Biochemist: The target is a HEAT repeat domain-containing protein: MRVEDYFKNNKEGFKDSGQMSSGSDLSFESRLKAEIHSSTEEQKASPFKIWSIAASILLLMTFGFWYTTSNVATEEEKVLLANLENESAGKRLEGVYAFNDDYKKEDDRILDRLIDIVLNDQNANVQIASIDALMQFPKNEKVRKNLIKALEKEDKPIVQIKLIKAMRKLRDQRAQKSLEKIINNEQTFPIVKSNATMAMATLKTK

The starting design is an 80-residue minibinder: SMMEDIIAFIEMLMRIAKAAIAANEKRLKQLQDKVAEKGPSEIRTPQIKKTEANIGFLKGALELLQELLPIAIKEYERNN

In silico complex, binder last:
């Protein structure tokens, strides 16, 4: 443990160093090198120029951050939209999950695509995932309105149940007419009618 | 003095750059861990590239500031 020297080190060192020599050829050469060195490097760095360089670095940092954020965000949107528009249900589902996990922004173009999926996609799993994605934005009027529209339009029982559960969470009174139509439709599966009846009760109590 | 203000400004920019580098390195690790868990994706790849570019840019800016600081200190010492 400890430490020795110290030191010191010798020191020192420094100074091999403490050599103010007097009147030798070596001393003259050192003075001449110092004078030549200061003549070539003795440019005063005015405080204004130093401040300007520092301010320029700040501007570069700010612009570089803005540029990379803007360009990469646009690229992320393009990739998400391409996946959501893919002919493969697996790619569409991957796009929905990437939106939920990695993007998470209330992006109007992506919301429009998710709404289109809920209304028109043939794959129930893609529709269900998209309903979950849209429910991240329960105050968005376009989302609320189109989920109610999807409930009116949808004929796959598993998706109907998902939409009915979404209506219970939204508690939007505009869903009552669609729920009544489901309850009164003799072709509606009993489990869907049961869920719709529970959702109606939820909306009427509060 | 003006030179003291300039030195403080450079030091502030260096602190900002170091904090931004640390934040981006943490983000990069989170993205890399997610790739190891779930695999690469077309979404995670641009996010990783963005984060790596930010780190490289910030390290370059920090290197410039690290070169500028001694110049400012030398000029302060010449005036005092």

Where do they meet?

Structural biologist: The binder's two helices lie along a largely hydrophobic target stretch, from Pro47 to Met61, and reach a more polar region around target Glu76 and Asp102. All structures and changes in binding here are computed, not measured.

Biochemist: Binder Met2 touches target Pro47, and binder Phe57 covers target Leu60, Met61 and Gly64. How does M2L+F57Y compare with the start?

Structural biologist: It is predicted to fall behind. No reliable pose emerges, so contacts cannot say which substitution is responsible.

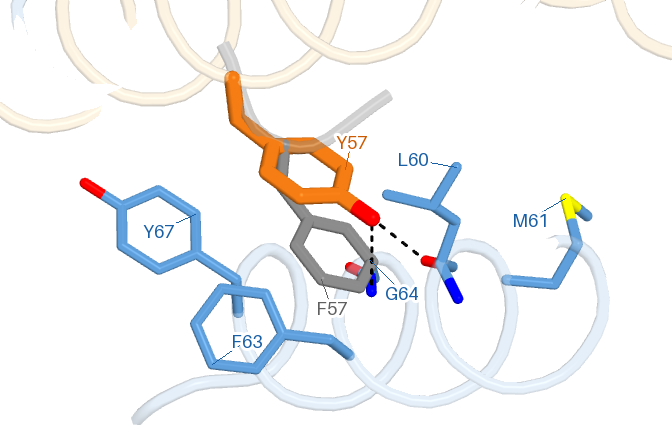
F57Y near target Leu60, Met61 and Gly64, with the old side chain gray, the new one orange and target residues blue. Dashes in these pictures mark polar contacts in a single prediction; some don't hold up in repeat predictions, and the text doesn't count them.

Biochemist: Binder Asn54 hydrogen-bonds to target Thr68. Would N54S compromise the hold?

Structural biologist: Unlikely; predicted binding stays about level, and the start remains the incumbent. Serine only grazes Thr68, and binder Lys34 loses its salt bridge to target Asp102, suggesting neither bond is decisive.

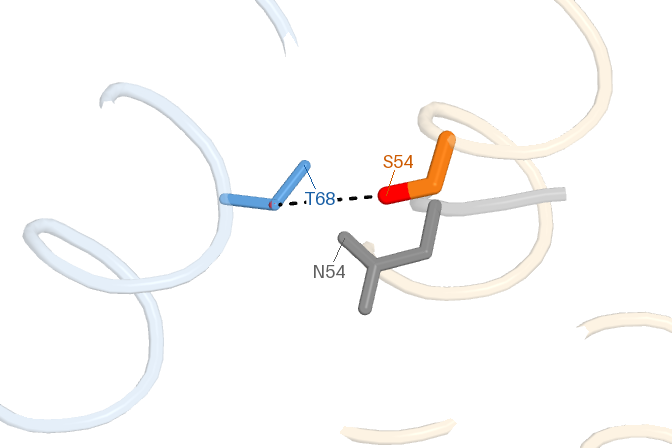
N54S beside target Thr68.

Biochemist: Binder Phe9 rests on target Ala54 and Leu58, and binder Ala72 on target Ile50. Is F9G+A72M favourable?

Structural biologist: Unfavourable, by prediction, with no dependable pose. Glycine removes the ring and may destabilise the first helix, though methionine could also contribute.

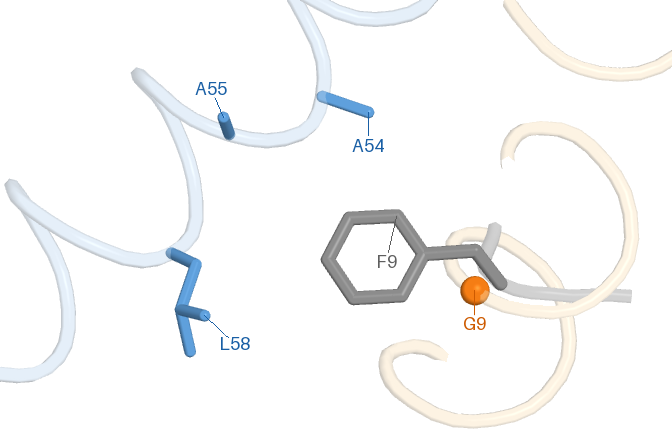
F9G overlaid on the earlier pose, near target Ala54 and Leu58.

Biochemist: Binder Leu13 also meets target Ala54 and Leu58. How does L13Y stack up?

Structural biologist: Behind the incumbent in predicted binding. Its pose is uncertain, but a bulky ring with a hydroxyl may fit this nonpolar patch poorly.

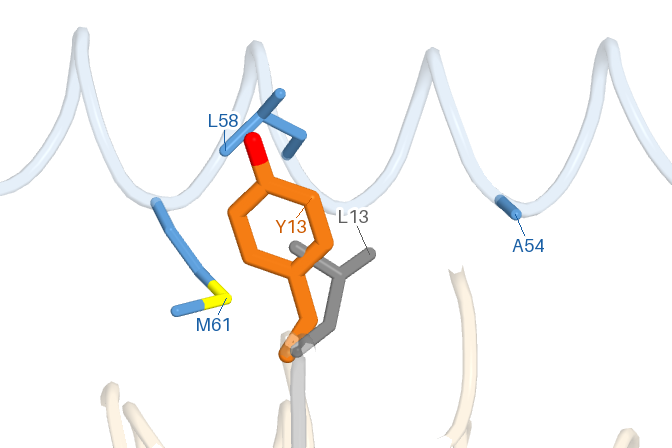
L13Y overlaid on the earlier pose, near target Ala54, Leu58 and Met61.

Biochemist: Binder Glu42 pairs with target Lys91, and binder Lys50 touches target Val72. Would E42S+K50E loosen the hold?

Structural biologist: Little change is expected, so the incumbent stays. Ser42 contacts target Val79 and hydrogen-bonds to target Asn83, while Glu50 keeps Val72 but approaches the similarly charged target Glu76. Gains and penalties may cancel.

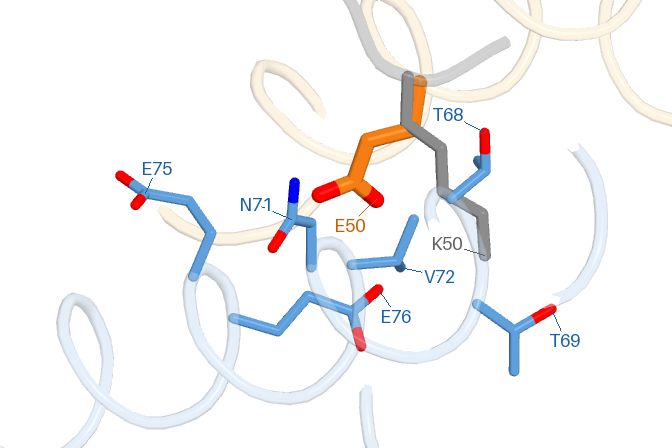
K50E near target Val72 and Glu76.

Biochemist: Binder Pro46, in the second helix, just brushes target Glu75. Is P46I favourable or unfavourable?

Structural biologist: Strongly favourable in the predictions, making this candidate the incumbent. Ile46 sits against that glutamate. It probably buries more surface, and replacing proline may also steady the helix.

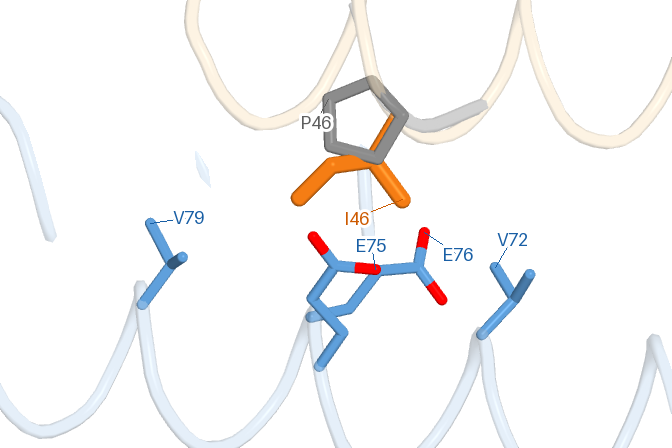
P46I near target Val72, Glu75, Glu76 and Val79, with the old binder overlaid on the new pose.

Biochemist: Binder Ile6 contacts target Pro47, Ile50 and Trp51, while Ser41, in the binder's loop, scarcely reaches target Asp102. Where does I6A+S41N stand?

Structural biologist: Ahead in predicted binding, so both carry forward. Ala6 keeps only Trp51, and Asn41 hydrogen-bonds to Asp102. The pose shifts, adding a backbone hydrogen bond between binder Met2 and Trp51, and bringing binder Leu64 onto target Leu32. Either substitution could be responsible.

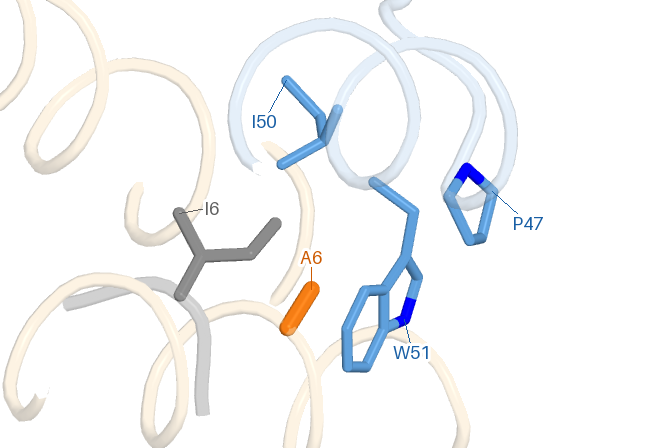
I6A near target Pro47, Ile50 and Trp51.

Biochemist: Binder Lys49 and Ala53 make no lasting target contact. Would K49Y+A53K weaken the hold?

Structural biologist: Probably not; modelled binding is similar, and neither is kept. Tyr49 stays unengaged and Lys53 merely skims target Ser22, so both seem peripheral.

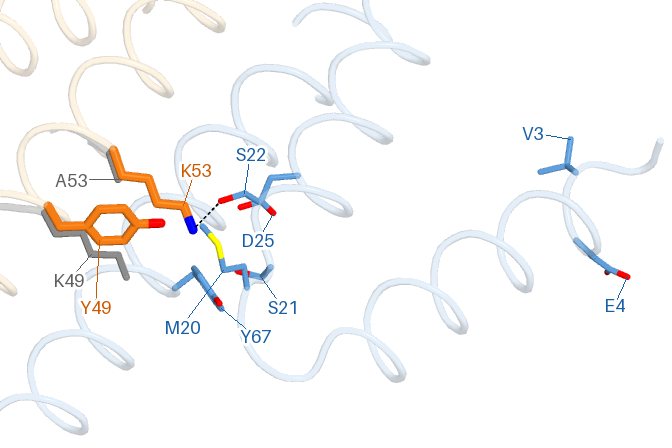
K49Y+A53K with target Val3, Glu4, Ser22 and Asp25.

Biochemist: Binder Leu65 lies against target Ile57, and binder Glu75 against target Lys44 and Ala45. Is L65I+E75Y favourable?

Structural biologist: It is predicted to be very unfavourable. Ile65 retains its partner, but Tyr75 moves to target Ser46 and Pro47, and binder Leu64 loses target Leu32 and Ile57. Either new shape might disturb the surrounding packing.

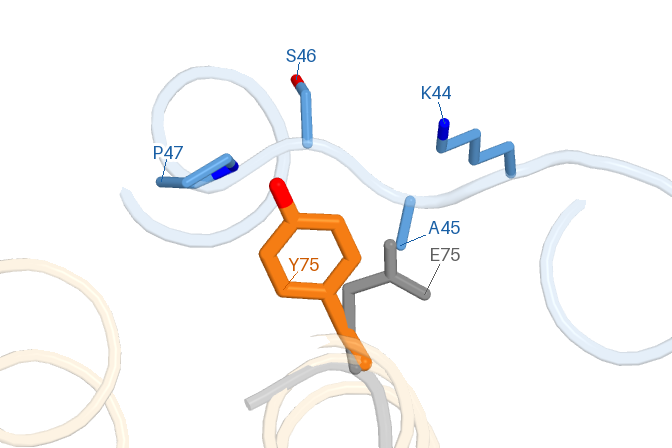
E75Y beside target Lys44, Ala45, Ser46 and Pro47.

Biochemist: Binder Asp5 grazes target Trp51, while binder Phe9 now covers target Trp51, Ala54 and Leu58. How does D5F+F9H compare?

Structural biologist: Far behind the incumbent, by prediction. Phe5 gains Trp51, but His9 makes no steady contact. The added ring apparently cannot compensate for a more polar residue at position 9.

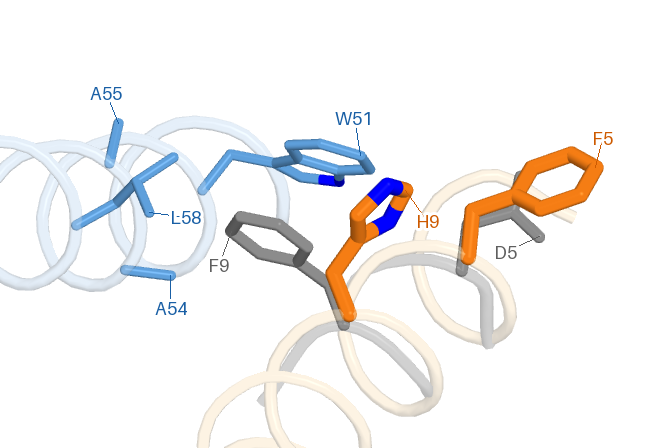
D5F+F9H near target Trp51, Ala54 and Leu58.

Biochemist: Binder Glu42 now touches target Val79 and hydrogen-bonds to target Asn83. Would F9A+E42S, which also replaces that same phenylalanine, compromise the hold?

Structural biologist: Yes, a large loss is expected. Ala9 reaches only target Trp51, and Ser42 hardly meets either partner. E42S appeared in a neutral candidate earlier, so the missing ring is the likelier cause.

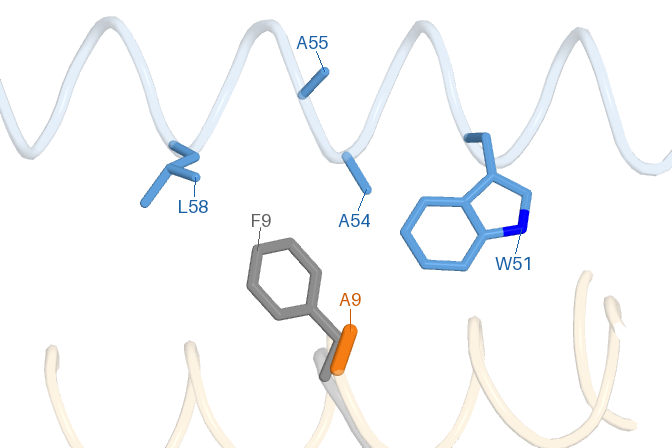
F9A near target Trp51, Ala54 and Leu58.

Biochemist: Binder Lys34 and Arg44 both form salt bridges with target Asp102. Is K34Y+R44Y favourable or unfavourable?

Structural biologist: Sharply unfavourable, as modelled. Tyr34 disengages, Tyr44 only brushes Asp102, and binder Asn41 loses its hydrogen bond there. Neutral rings probably cannot replace positive charge beside this carboxylate.

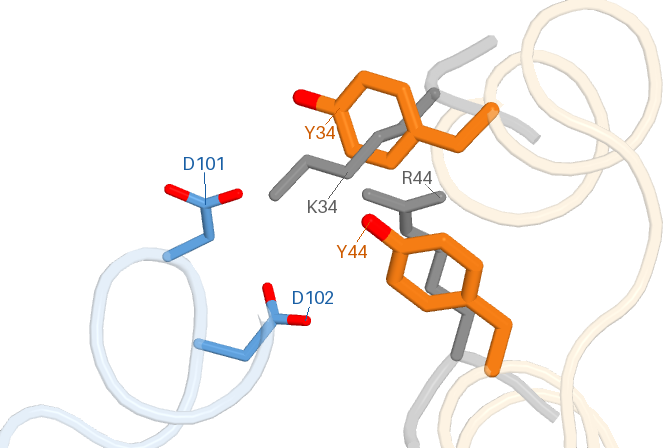
K34Y+R44Y near target Asp101 and Asp102.

Biochemist: Binder Ala6 touches target Trp51, and binder Glu67 target Ile36. How does A6I+E67F stack up?

Structural biologist: Far behind in predicted binding. Ile6 grazes target Ile53, Phe67 finds no stable partner, and the pose shifts, costing binder Met2 its packing on target Pro47 and Phe48 and its backbone hydrogen bond. Position 6 may need to be small, though it never changes alone.

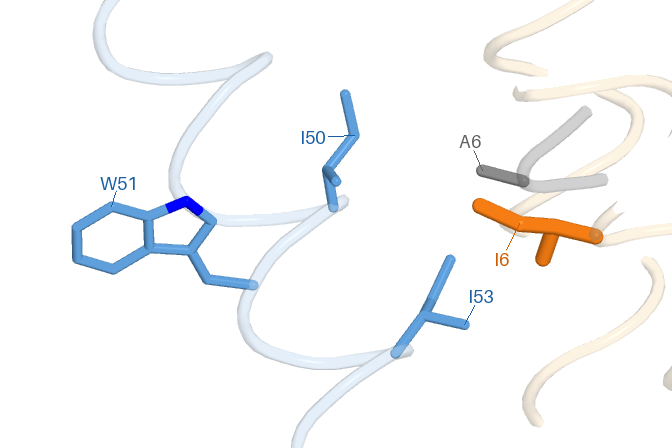
A6I near target Ile50, Trp51 and Ile53.

Biochemist: Binder Lys38 skims target Asp101, and binder Ala61 meets target Met61. Would K38V+A61M loosen the hold?

Structural biologist: Unlikely; the prediction is about level, and the incumbent stays. Val38 is unengaged, while the methionine spreads over target Ile57, Leu60 and Met61. Losses elsewhere, including binder Lys34's salt bridge, may offset that packing.

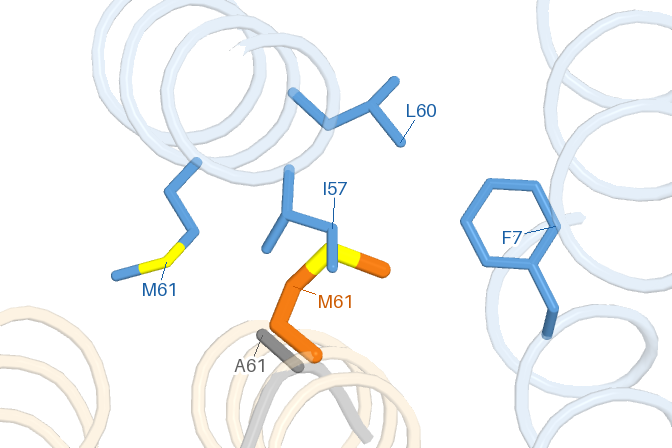
A61M near target Ile57, Leu60 and Met61.

Biochemist: Binder Lys49 still has no steady partner. Is K49H favourable?

Structural biologist: It looks neutral in the predictions and is not kept. Histidine also makes no lasting contact, which probably explains it.

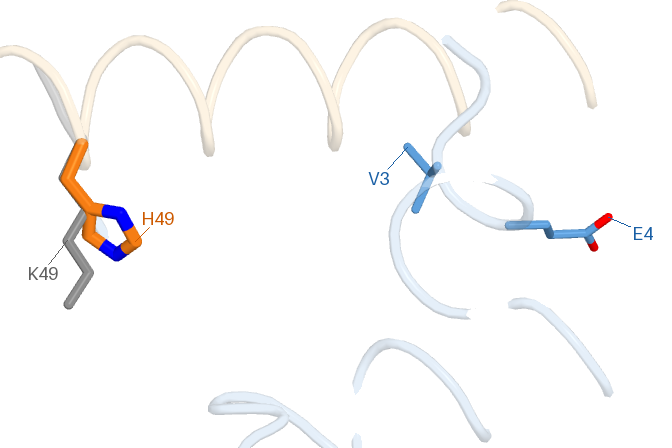
K49H with target Val3 and Glu4.

Biochemist: Binder Lys50 rests on target Thr68 and Val72, and binder Phe57 on target Leu60, Met61 and Gly64. How does K50G+F57I compare?

Structural biologist: It is predicted to come out ahead and becomes the incumbent. Gly50 scarcely reaches Val72, the isoleucine keeps only Gly64, and binder Phe9 loses target Leu58. These contacts do not explain the gain, and neither substitution can be credited alone.

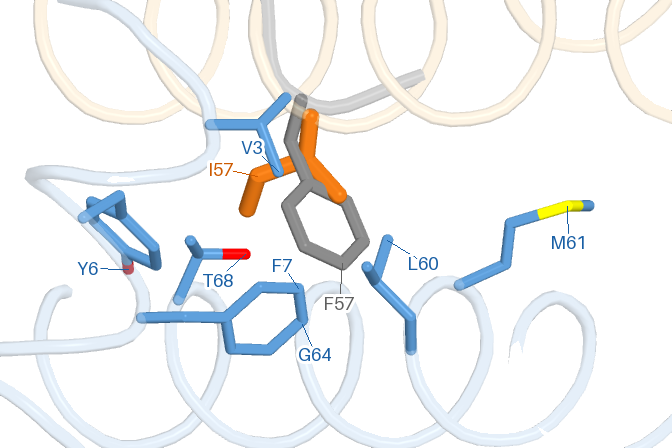
F57I near target Leu60, Met61 and Gly64.

Biochemist: Which candidate is best overall?

Structural biologist: The one carrying I6A+S41N+P46I+K50G+F57I, predicted to bind far better than the start, with a confidently modelled interface: SMMEDAIAFIEMLMRIAKAAIAANEKRLKQLQDKVAEKGPNEIRTIQIKGTEANIGILKGALELLQELLPIAIKEYERNN

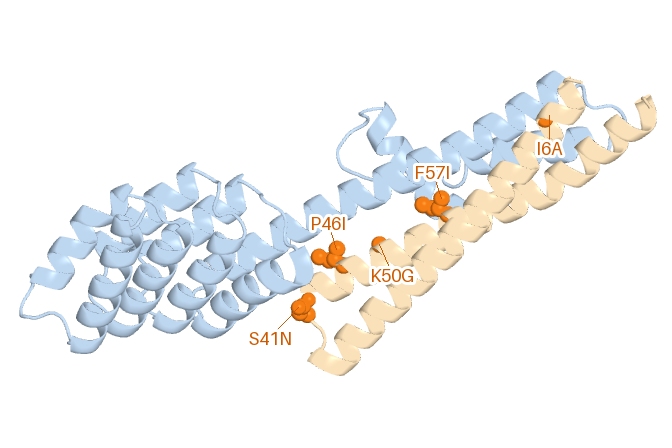
The final complex, with the target pale blue, the binder pale orange and side chains that differ from the start as orange spheres.

Biochemist: What does this target want from a binder?

Structural biologist: On the binder's first helix, the predictions favour Phe9 against target Trp51 and Ala54, and Leu13 against target Leu58, probably with a small residue at 6. Around target Asp102, they favour positive charge from binder Lys34 and Arg44, perhaps helped by a hydrogen bond from Asn41.

On the second helix, the clearest preference is isoleucine over proline at 46, finally nestled among target Val72, Glu75, Glu76 and Val79. Binder Gly50 and Ile57 are favoured as a pair, while binder Leu64, Leu65 and Leu68 supply hydrophobic packing. Position 49 seems to matter little.

The predictions argue against tyrosine at binder position 13 and, from paired substitutions only, against small or polar residues at 9, tyrosines at 34 and 44, and the combinations M2L+F57Y, L65I+E75Y and A6I+E67F.